Residue replacements in a nanobody against PTS sugar transporter subunit IIA

The target is PTS sugar transporter subunit IIA from Lactobacillaceae.

Target sequence: MKDYETRDNLFRSICNELENKHVIKKNFVEQLEEREKVSSTAFGRVAIPHSLQMDALKTQGYIALSPKGIKWGDNENEVNLVFLLAVNKNNKSSYRNIFDDLSQIAVDPKNIVLLIHTKTYKEFIDKLASLL

Starting nanobody, numbered sequentially along the chain: QVQLQESGGGLVQAGGSLRLSCAASGTSLGSLLSGWYRQAPGKEREFVATILRLGLPNYADSVKGRFTISRDNAKNTVYLQMNSLKPEDTAVYYCAVEDFDGLLRFYWGQGTQVTVSS

Co-folded model of the target and the binder:
């Protein structure tokens, strides 16, 4: 299972889905990779991949949960929770709170376990709020 | 307009310590993340340490256990405490901030030289 759950595999999978839903343009995966080259967006078991261009067709978060862990590039971190953010610069207001909230709860691995059991974006956000 | 002012570099003996400071203006260090990068002569710029707005840090393997990043939100300043310095730590150290309030851009300081003599 670890062989199928690398950062690069995850990025391709998410970007195919978001492109099919008309959320992003084709070059979004390269933008994510460019940002990761500056410094890893993984902090412990949580990653917050995003682009610097803010040129997505729609602003949308995408949550990926992996109890087994995702190898995050060349980093030794195995990531259980990925919050990927596609941003349209004209509609960006709500996602700053998510990054703050994730960083606040990520220090306790029990919080990550509770979050990985959620099934929808709304359920994830509601659970995250309850842990604050 | 974002401006970053580094300070605290200099010449130090191997095994010594330095503390770098980076004061930000034109943005809050609370945007998304801030951190330190370095570039030795003839090498590409490399990640050293970053810290999220609420204090969760990340370090390059080469500096874990020796360097500590911290922030002071009241002073809008990020710090890098460098202990047990080695000659291979010699580089220009750059402060950087990822600004989340305008465009998602990395803003870079001018850099401060750290030289570790053997």
């Amino acid at each position: 299972m670890k062989d199928y759950e690398t950062r690069d595999n995850l990025f391709r999978s998410i970007c195919n889905e978001l492109e099919n839903k008309h959320v992003i343009k084709k070059n979004f995966v390269e933008q994510l990779e460019e940002r990761e080259k500056v410094s890893s967006t993984a902090f412990g078991r949580v990653a917050i991949p995003h682009s610097l261009q803010m040129d997505a067709l729609k602003t949308q978060g995408y949550i990926a949960l992996s109890p087994k862990g995702i190898k995050w590039g060349d980093n030794e971190n195995e990531v259980n929770l990925v919050f990927l953010l596609a941003v349209n610069k004209n509609n960006k207001s709500s996602y700053r709170n998510i990054f703050d909230d994730l960083s606040q709860i990520a220090v306790d691995p029990k919080n990550i376990v509770l979050l990985i059991h959620t099934k929808t974006y709304k359920e994830f956000i509601d659970k995250l709020a309850s842990l604050l | 307009q974002v401006q970053l002012q580094e300070s605290g570099g200099g010449l130090v003996q191997a095994g010594g310590s330095l503390r770098l400071s980076c004061a930000a203006s034109g943005t809050s260090l609370g945007s998304l993340l801030s951190g330190w990068y370095r570039q030795a002569p003839g090498k590409e710029r490399e990640f050293v340490a970053t810290i999220l707005r609420l204090g969760l840090p990340n370090y390059a393997d080469s500096v874990k256990g020796r360097f500590t990043i911290s922030r002071d939100n009241a002073k809008n300043t990020v710090y890098l405490q460098m202990n047990s310095l080695k000659p291979e730590d010699t580089a220009v150290y750059y402060c950087a901030v990822e600004d989340f309030d305008g465009l998602l851009r990395f803003y870079w300081g001018q850099g401060t030289q750290v030289t570790v003599s053997s």

All structures and outcomes described here are predicted by a model, and none has been measured in an experiment.

What does Leu32Arg do to the nanobody's CDR1, where the leucine rests against target His50 and Phe99? The variant comes out far behind in the prediction, and the starting design remains the parent sequence. No reliable binding arrangement emerges, probably because a charged side chain is costly to bury beside a phenylalanine ring.

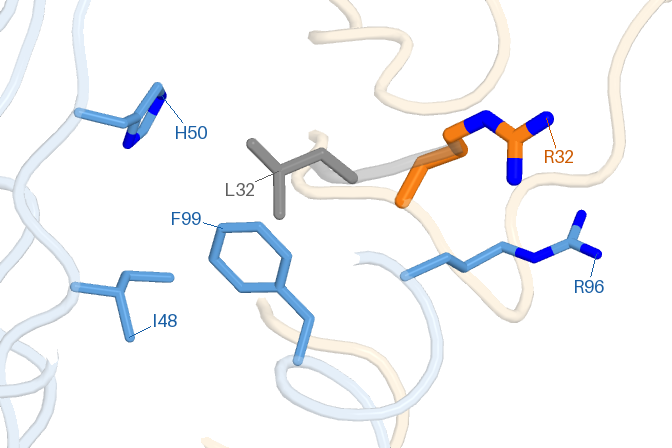
Leu32Arg near target Ile48, His50, Arg96 and Phe99, with the old side chain gray, the new one orange and target residues blue. Each close-up shows one of several predicted models, with close polar atoms joined by dashes; the description keeps to bonds found in a majority of the models.

How does Arg53Leu fare in CDR2, where the arginine forms a salt bridge with target Asp100? It is predicted to destabilize the complex and is dropped. The binder's placement becomes uncertain, but a likely cause is that leucine offers the aspartate no opposite charge.

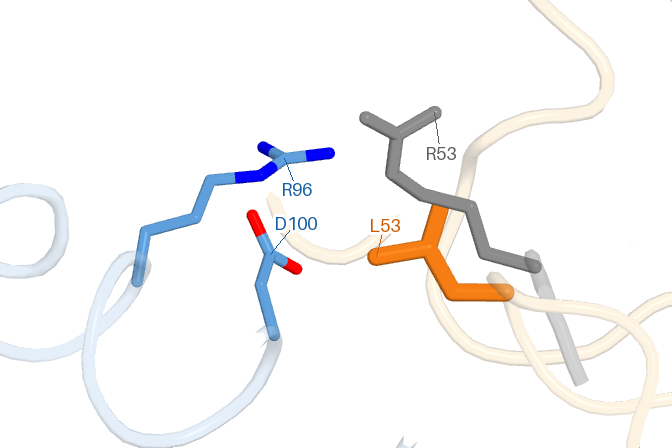
Arg53Leu with target Arg96 and Asp100.

What follows from Asn58Gln + Phe100Tyr? Binder Asn58 hydrogen-bonds to the backbone of target Ala42 and touches Phe43, while Phe100 in CDR3 lies against target Tyr95, Arg96 and Phe99. The prediction is about level, so the parent sequence stays. Glutamine meets target Ser40 and Phe43 without the hydrogen bond, and tyrosine keeps the old ring's neighbors. Similar chemistry may explain why the pair is tolerated.

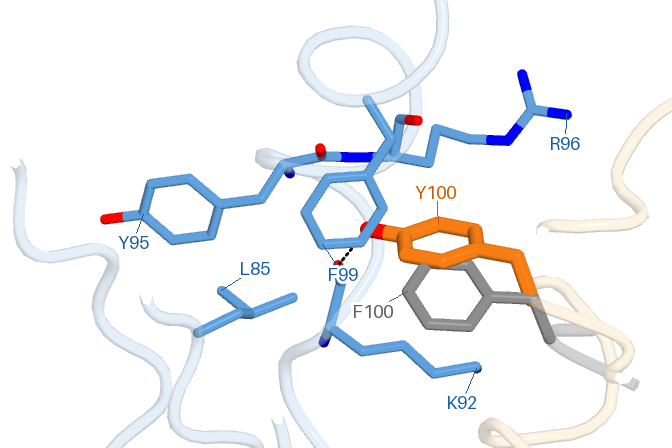
Phe100Tyr among target Leu85, Lys92, Tyr95, Arg96 and Phe99.

What happens when Leu56Ala shortens a CDR2 side chain that touches target Phe43? Predicted stability hardly moves, and the replacement is not kept. Alanine still reaches Phe43, which suggests that this contact does not need the full length of leucine.

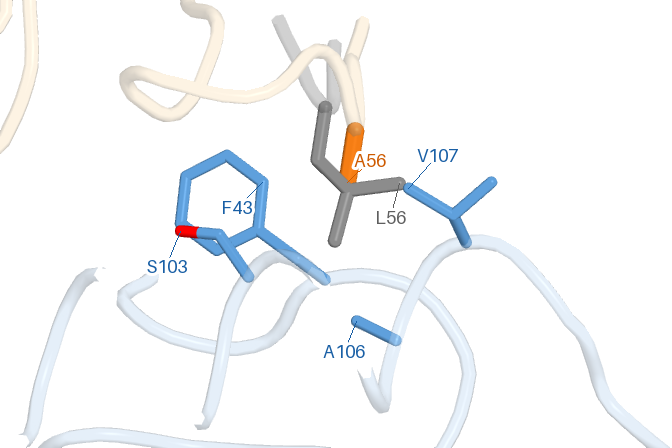
Leu56Ala with target Phe43, Ser103, Ala106 and Val107.

How does the complex respond to Leu54Phe + Phe106Trp? In CDR2, Leu54 contacts target Asp100 and Gln104, and in CDR3, Phe106 covers target Arg35, Val38 and Leu52. The variant roughly ties with the parent sequence in the prediction and is set aside. Both larger residues retain those partners, and Phe54 adds target Ser103. Binder Tyr37 also gains a hydrogen bond to the backbone of target Val38, so added contacts need not bring an advantage.

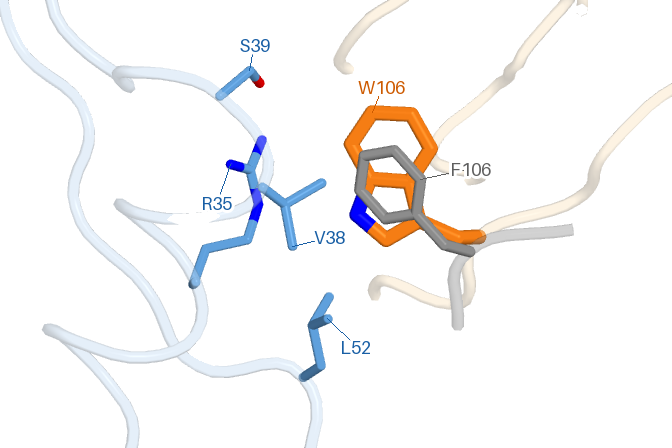
Phe106Trp beside target Arg35, Val38, Ser39 and Leu52.

What is the effect of Thr50Ala + Leu103Ile? Thr50 in CDR2 only grazes target Ser39 and Phe43, as Leu103 in CDR3 does target Met54. The pair comes out behind in the prediction and is discarded. Alanine no longer reaches Ser39, and isoleucine still brushes Met54. Elsewhere, binder Gly102 loses a backbone hydrogen bond to target Lys92, and binder Leu56 picks up target Ala106 and Val107. These mixed shifts give no clear explanation, and neither replacement can be singled out.

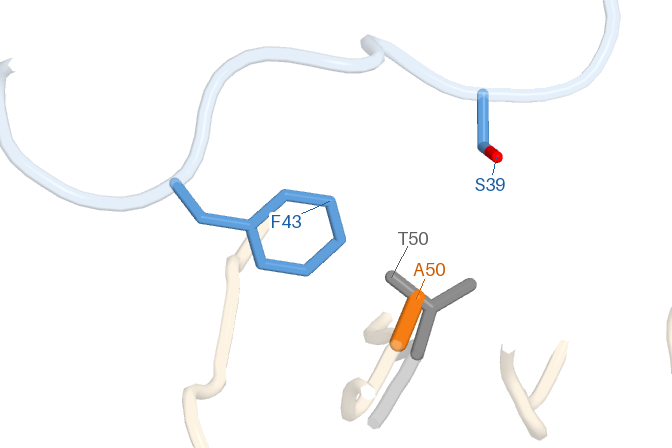
Thr50Ala with target Ser39 and Phe43.

What if Arg53Lys puts a different positive residue at the salt bridge with target Asp100? The prediction is essentially unchanged, and arginine stays. Lysine forms the same bridge. Set beside the leucine result, this suggests that charge matters more here than the exact shape of the side chain.

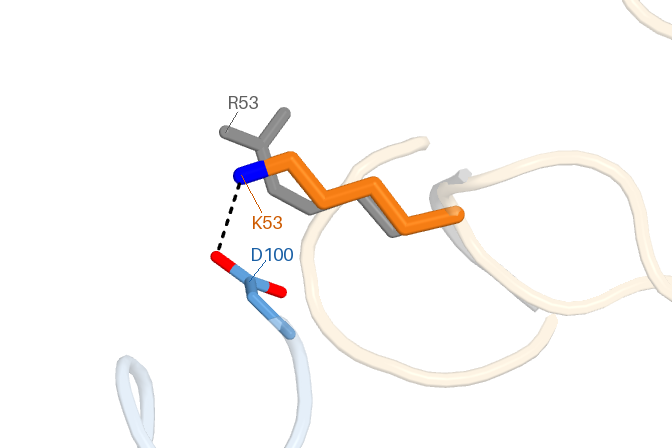
Arg53Lys facing target Asp100.

Where does Asn58Ile leave the binder, given that the asparagine bonds to the target's Ala42 backbone and touches Phe43? It is predicted to destabilize the complex severely and is not adopted. The model finds no dependable way to seat this variant. Since glutamine is tolerated without that hydrogen bond, losing the bond is unlikely to be the whole reason. A branched, nonpolar side chain may fit poorly beside the polar backbone.

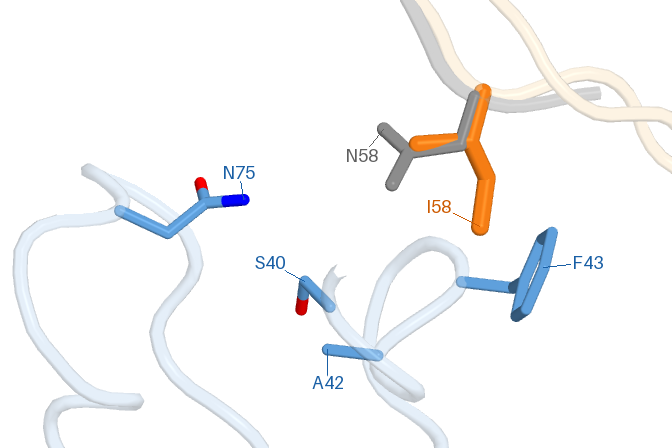
Asn58Ile laid onto the parent sequence's pose, with target Ser40, Ala42, Phe43 and Asn75.

What comes of Leu33Glu, at a CDR1 position that leans on target Phe43? This variant falls behind the parent sequence in the prediction and is dropped. Glutamate makes a salt bridge with target Arg35 and a hydrogen bond to Ser39, but gives up Phe43. The new polar links probably fail to repay the lost hydrophobic contact and the cost of taking a carboxylate out of water.

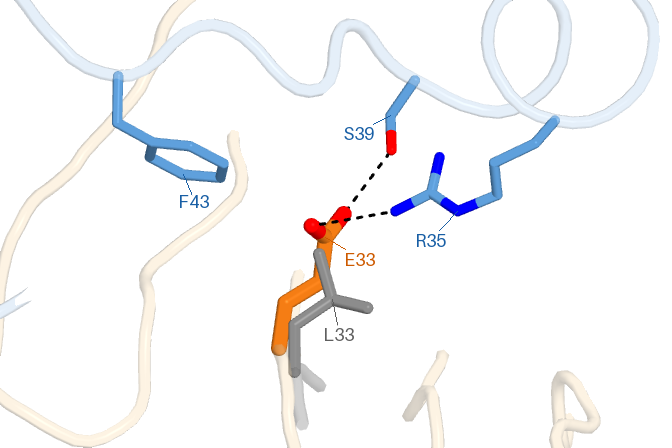
Leu33Glu with target Arg35, Ser39 and Phe43.

How does Arg105His play out in CDR3, where the arginine just skims target Leu52? There is no real predicted difference, so the parent sequence stands. Histidine makes no lasting contact with the target, as might be expected of a position at the margin of the interface.

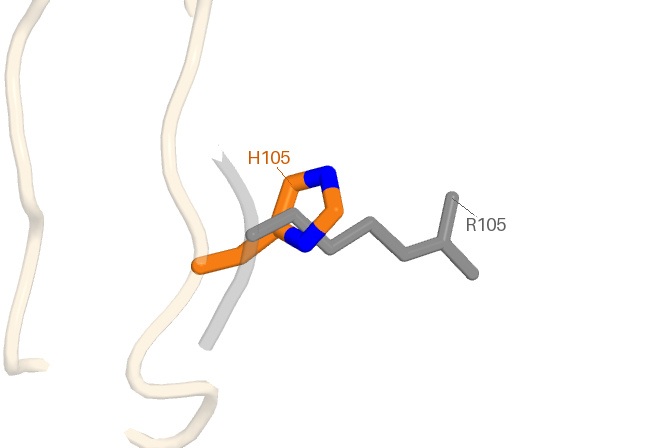
Arg105His, with no target residue close enough to be drawn.

What does Leu54Tyr + Phe106Leu bring? Binder Leu54 sits against target Asp100 and Gln104, and binder Phe106 against target Arg35, Val38 and Leu52. The pair comes out ahead in the prediction and becomes the parent sequence. Tyrosine adds target Ser103, leucine lets go of Arg35, and binder Leu56 gains target Ala106 and Val107. The tyrosine hydroxyl may suit its polar surroundings, or the smaller residue at 106 may let the binder settle better. Neither is tested alone, and the earlier Phe54 has the same partners as Tyr54, so the credit remains with the pair.

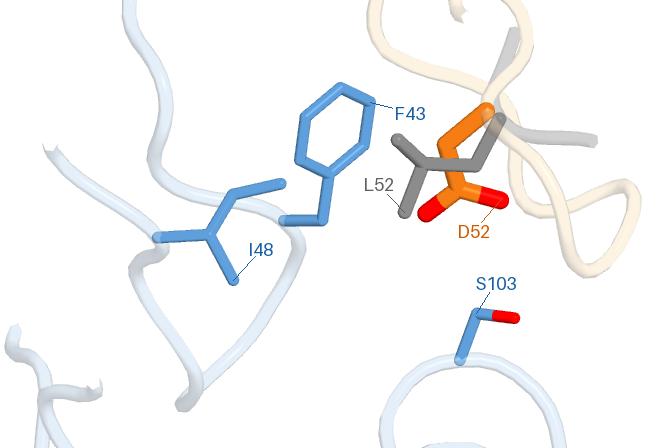
Leu52Asp laid onto the parent sequence's pose, with target Phe43, Ile48 and Ser103.

That close-up belongs to a separate variant, which comes just before the pair and is made from the starting design. What does Leu52Asp do where the binder's CDR2 leucine meets target Phe43 and Ser103? It comes out far behind in the prediction and is not kept. No trustworthy arrangement results, plausibly because a short, charged side chain cannot replace nonpolar cover for Phe43. The sequence carried forward is therefore the one with Leu54Tyr + Phe106Leu.

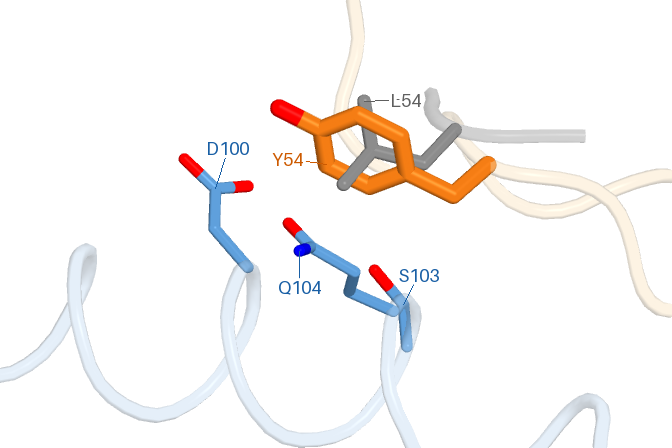
Leu54Tyr with target Asp100, Ser103 and Gln104.

What results from Leu29Val + Gly102Arg? Leu29 in CDR1 lightly brushes target Arg96, and the backbone of Gly102 in CDR3 hydrogen-bonds to target Lys92. Together the replacements are predicted to destabilize the complex, and neither is retained. Valine has no steady partner, while arginine loses the bond and scarcely reaches target Met54. The loop may depend on glycine's flexibility, though the two effects cannot be separated.

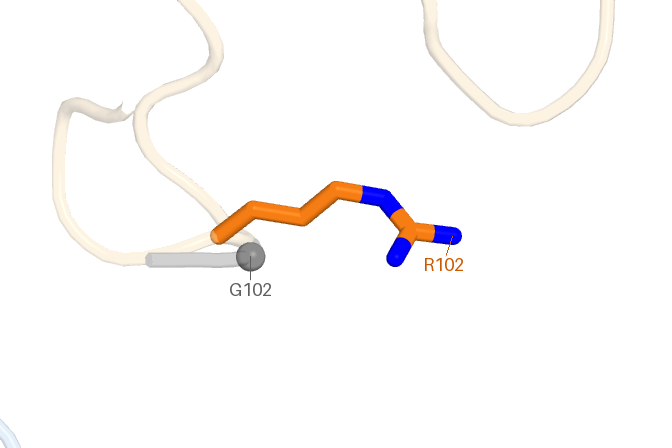
Gly102Arg, with no target residue close enough to be drawn.

How does Leu104Ile compare, at a CDR3 position now touching target His50 and Met54? It is predicted to stabilize the complex and joins the parent sequence. Isoleucine keeps His50 and trades Met54 for target Val87. Nearby, binder Asp99 gains a salt bridge with target Arg96 and binder Leu103 meets target Lys89, although the Gly102 hydrogen bond is lost. Branching closer to the backbone may seat the whole loop more favorably.

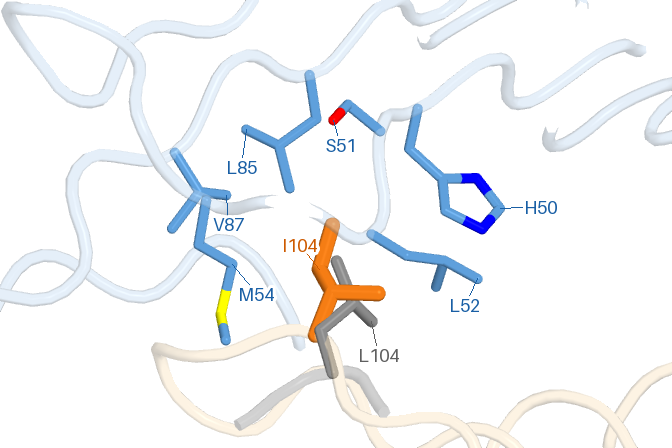
Leu104Ile among target His50, Met54, Leu85 and Val87.

What does Phe100Met change, with the binder's ring now lying among target His50, Leu85, Arg96 and Phe99? The prediction puts the variant behind, so phenylalanine stays. Methionine holds on to only His50 and Phe99. Along with the earlier tolerance of tyrosine, this points to a site best filled by a broad aromatic ring.

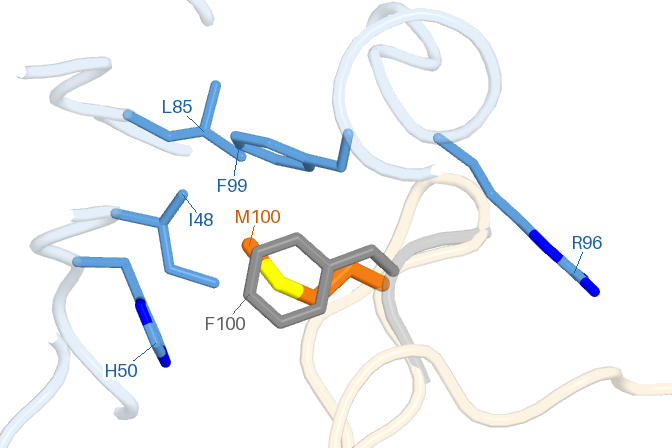
Phe100Met with target Ile48, His50, Leu85, Arg96 and Phe99.

What about Leu33Ile, at the CDR1 contact with target Phe43? The variant comes out ahead in the prediction and is carried forward. Isoleucine preserves that contact and also reaches target Ile48. Its shape seems to fill this hydrophobic patch better, which agrees with the setback for glutamate here.

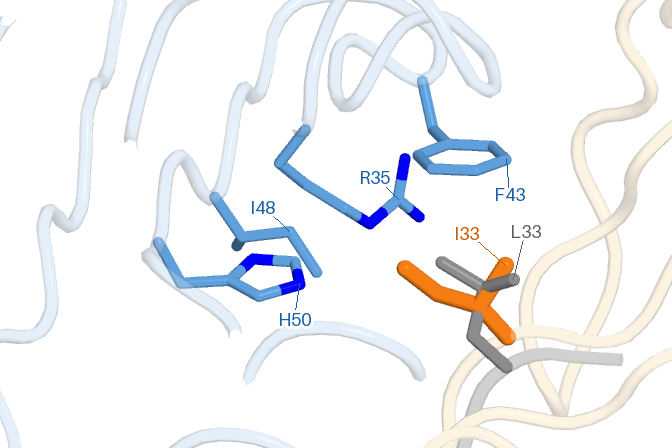
Leu33Ile beside target Arg35, Phe43, Ile48 and His50.

What happens with Glu98Gln in CDR3, where the glutamate forms a salt bridge with target Arg35 and a hydrogen bond to His50? A large destabilization is predicted, and the parent sequence is kept. The binder can no longer be placed with any certainty. Glutamine is nearly the same size but neutral, so the negative charge is probably what counts.

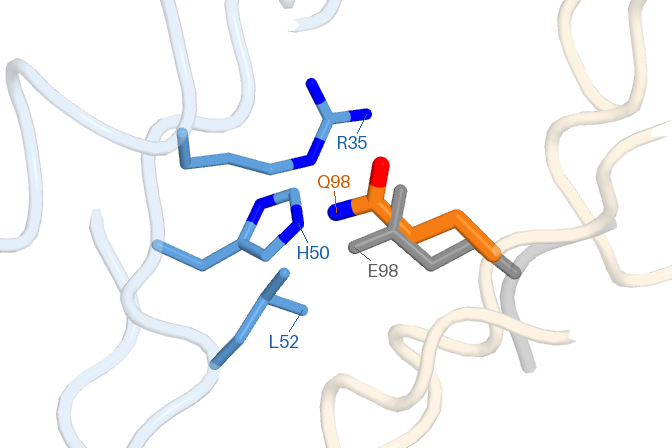
Glu98Gln laid onto the parent sequence's pose, with target Arg35, His50 and Leu52.

The best design overall carries Leu33Ile + Leu54Tyr + Leu104Ile + Phe106Leu. It comes out far ahead of the starting nanobody in the prediction, and its interface is modelled with confidence.

Final sequence: QVQLQESGGGLVQAGGSLRLSCAASGTSLGSLISGWYRQAPGKEREFVATILRYGLPNYADSVKGRFTISRDNAKNTVYLQMNSLKPEDTAVYYCAVEDFDGLIRLYWGQGTQVTVSS

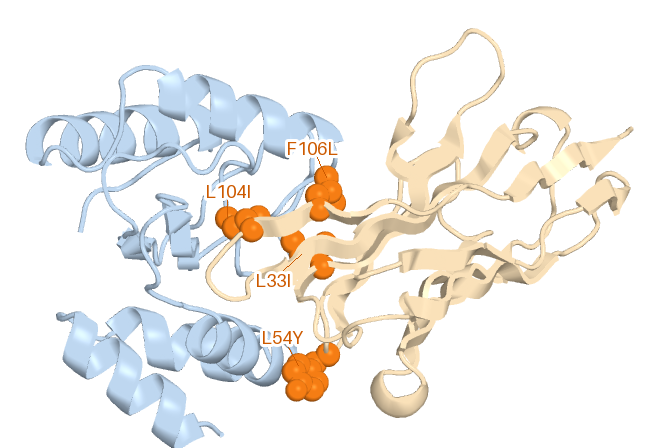
The whole final complex, with the target pale blue, the binder pale orange and the side chains that differ from the start as orange spheres.

Against this target, the predictions favor hydrophobic cover for two phenylalanines. Binder Ile33 and Leu52 lie on target Phe43, while binder Leu32 and an aromatic residue at 100 lie on target Phe99. Isoleucine is preferred at binder position 104, beside target His50, Leu85 and Val87, and binder Tyr54 and Leu106 are favored as a pair. Framework residues Tyr37 and Phe47 also meet target Ser39, but no variant tests them.

Among the binder's polar positions, the predictions favor glutamate at 98 for target Arg35 and His50, a positive residue at 53 for target Asp100, and an amide at 58 near target Ala42 and Phe43. They argue against removing either charge, putting isoleucine at 58, or bringing charge into binder positions 32, 33 and 52, even where a new salt bridge can form.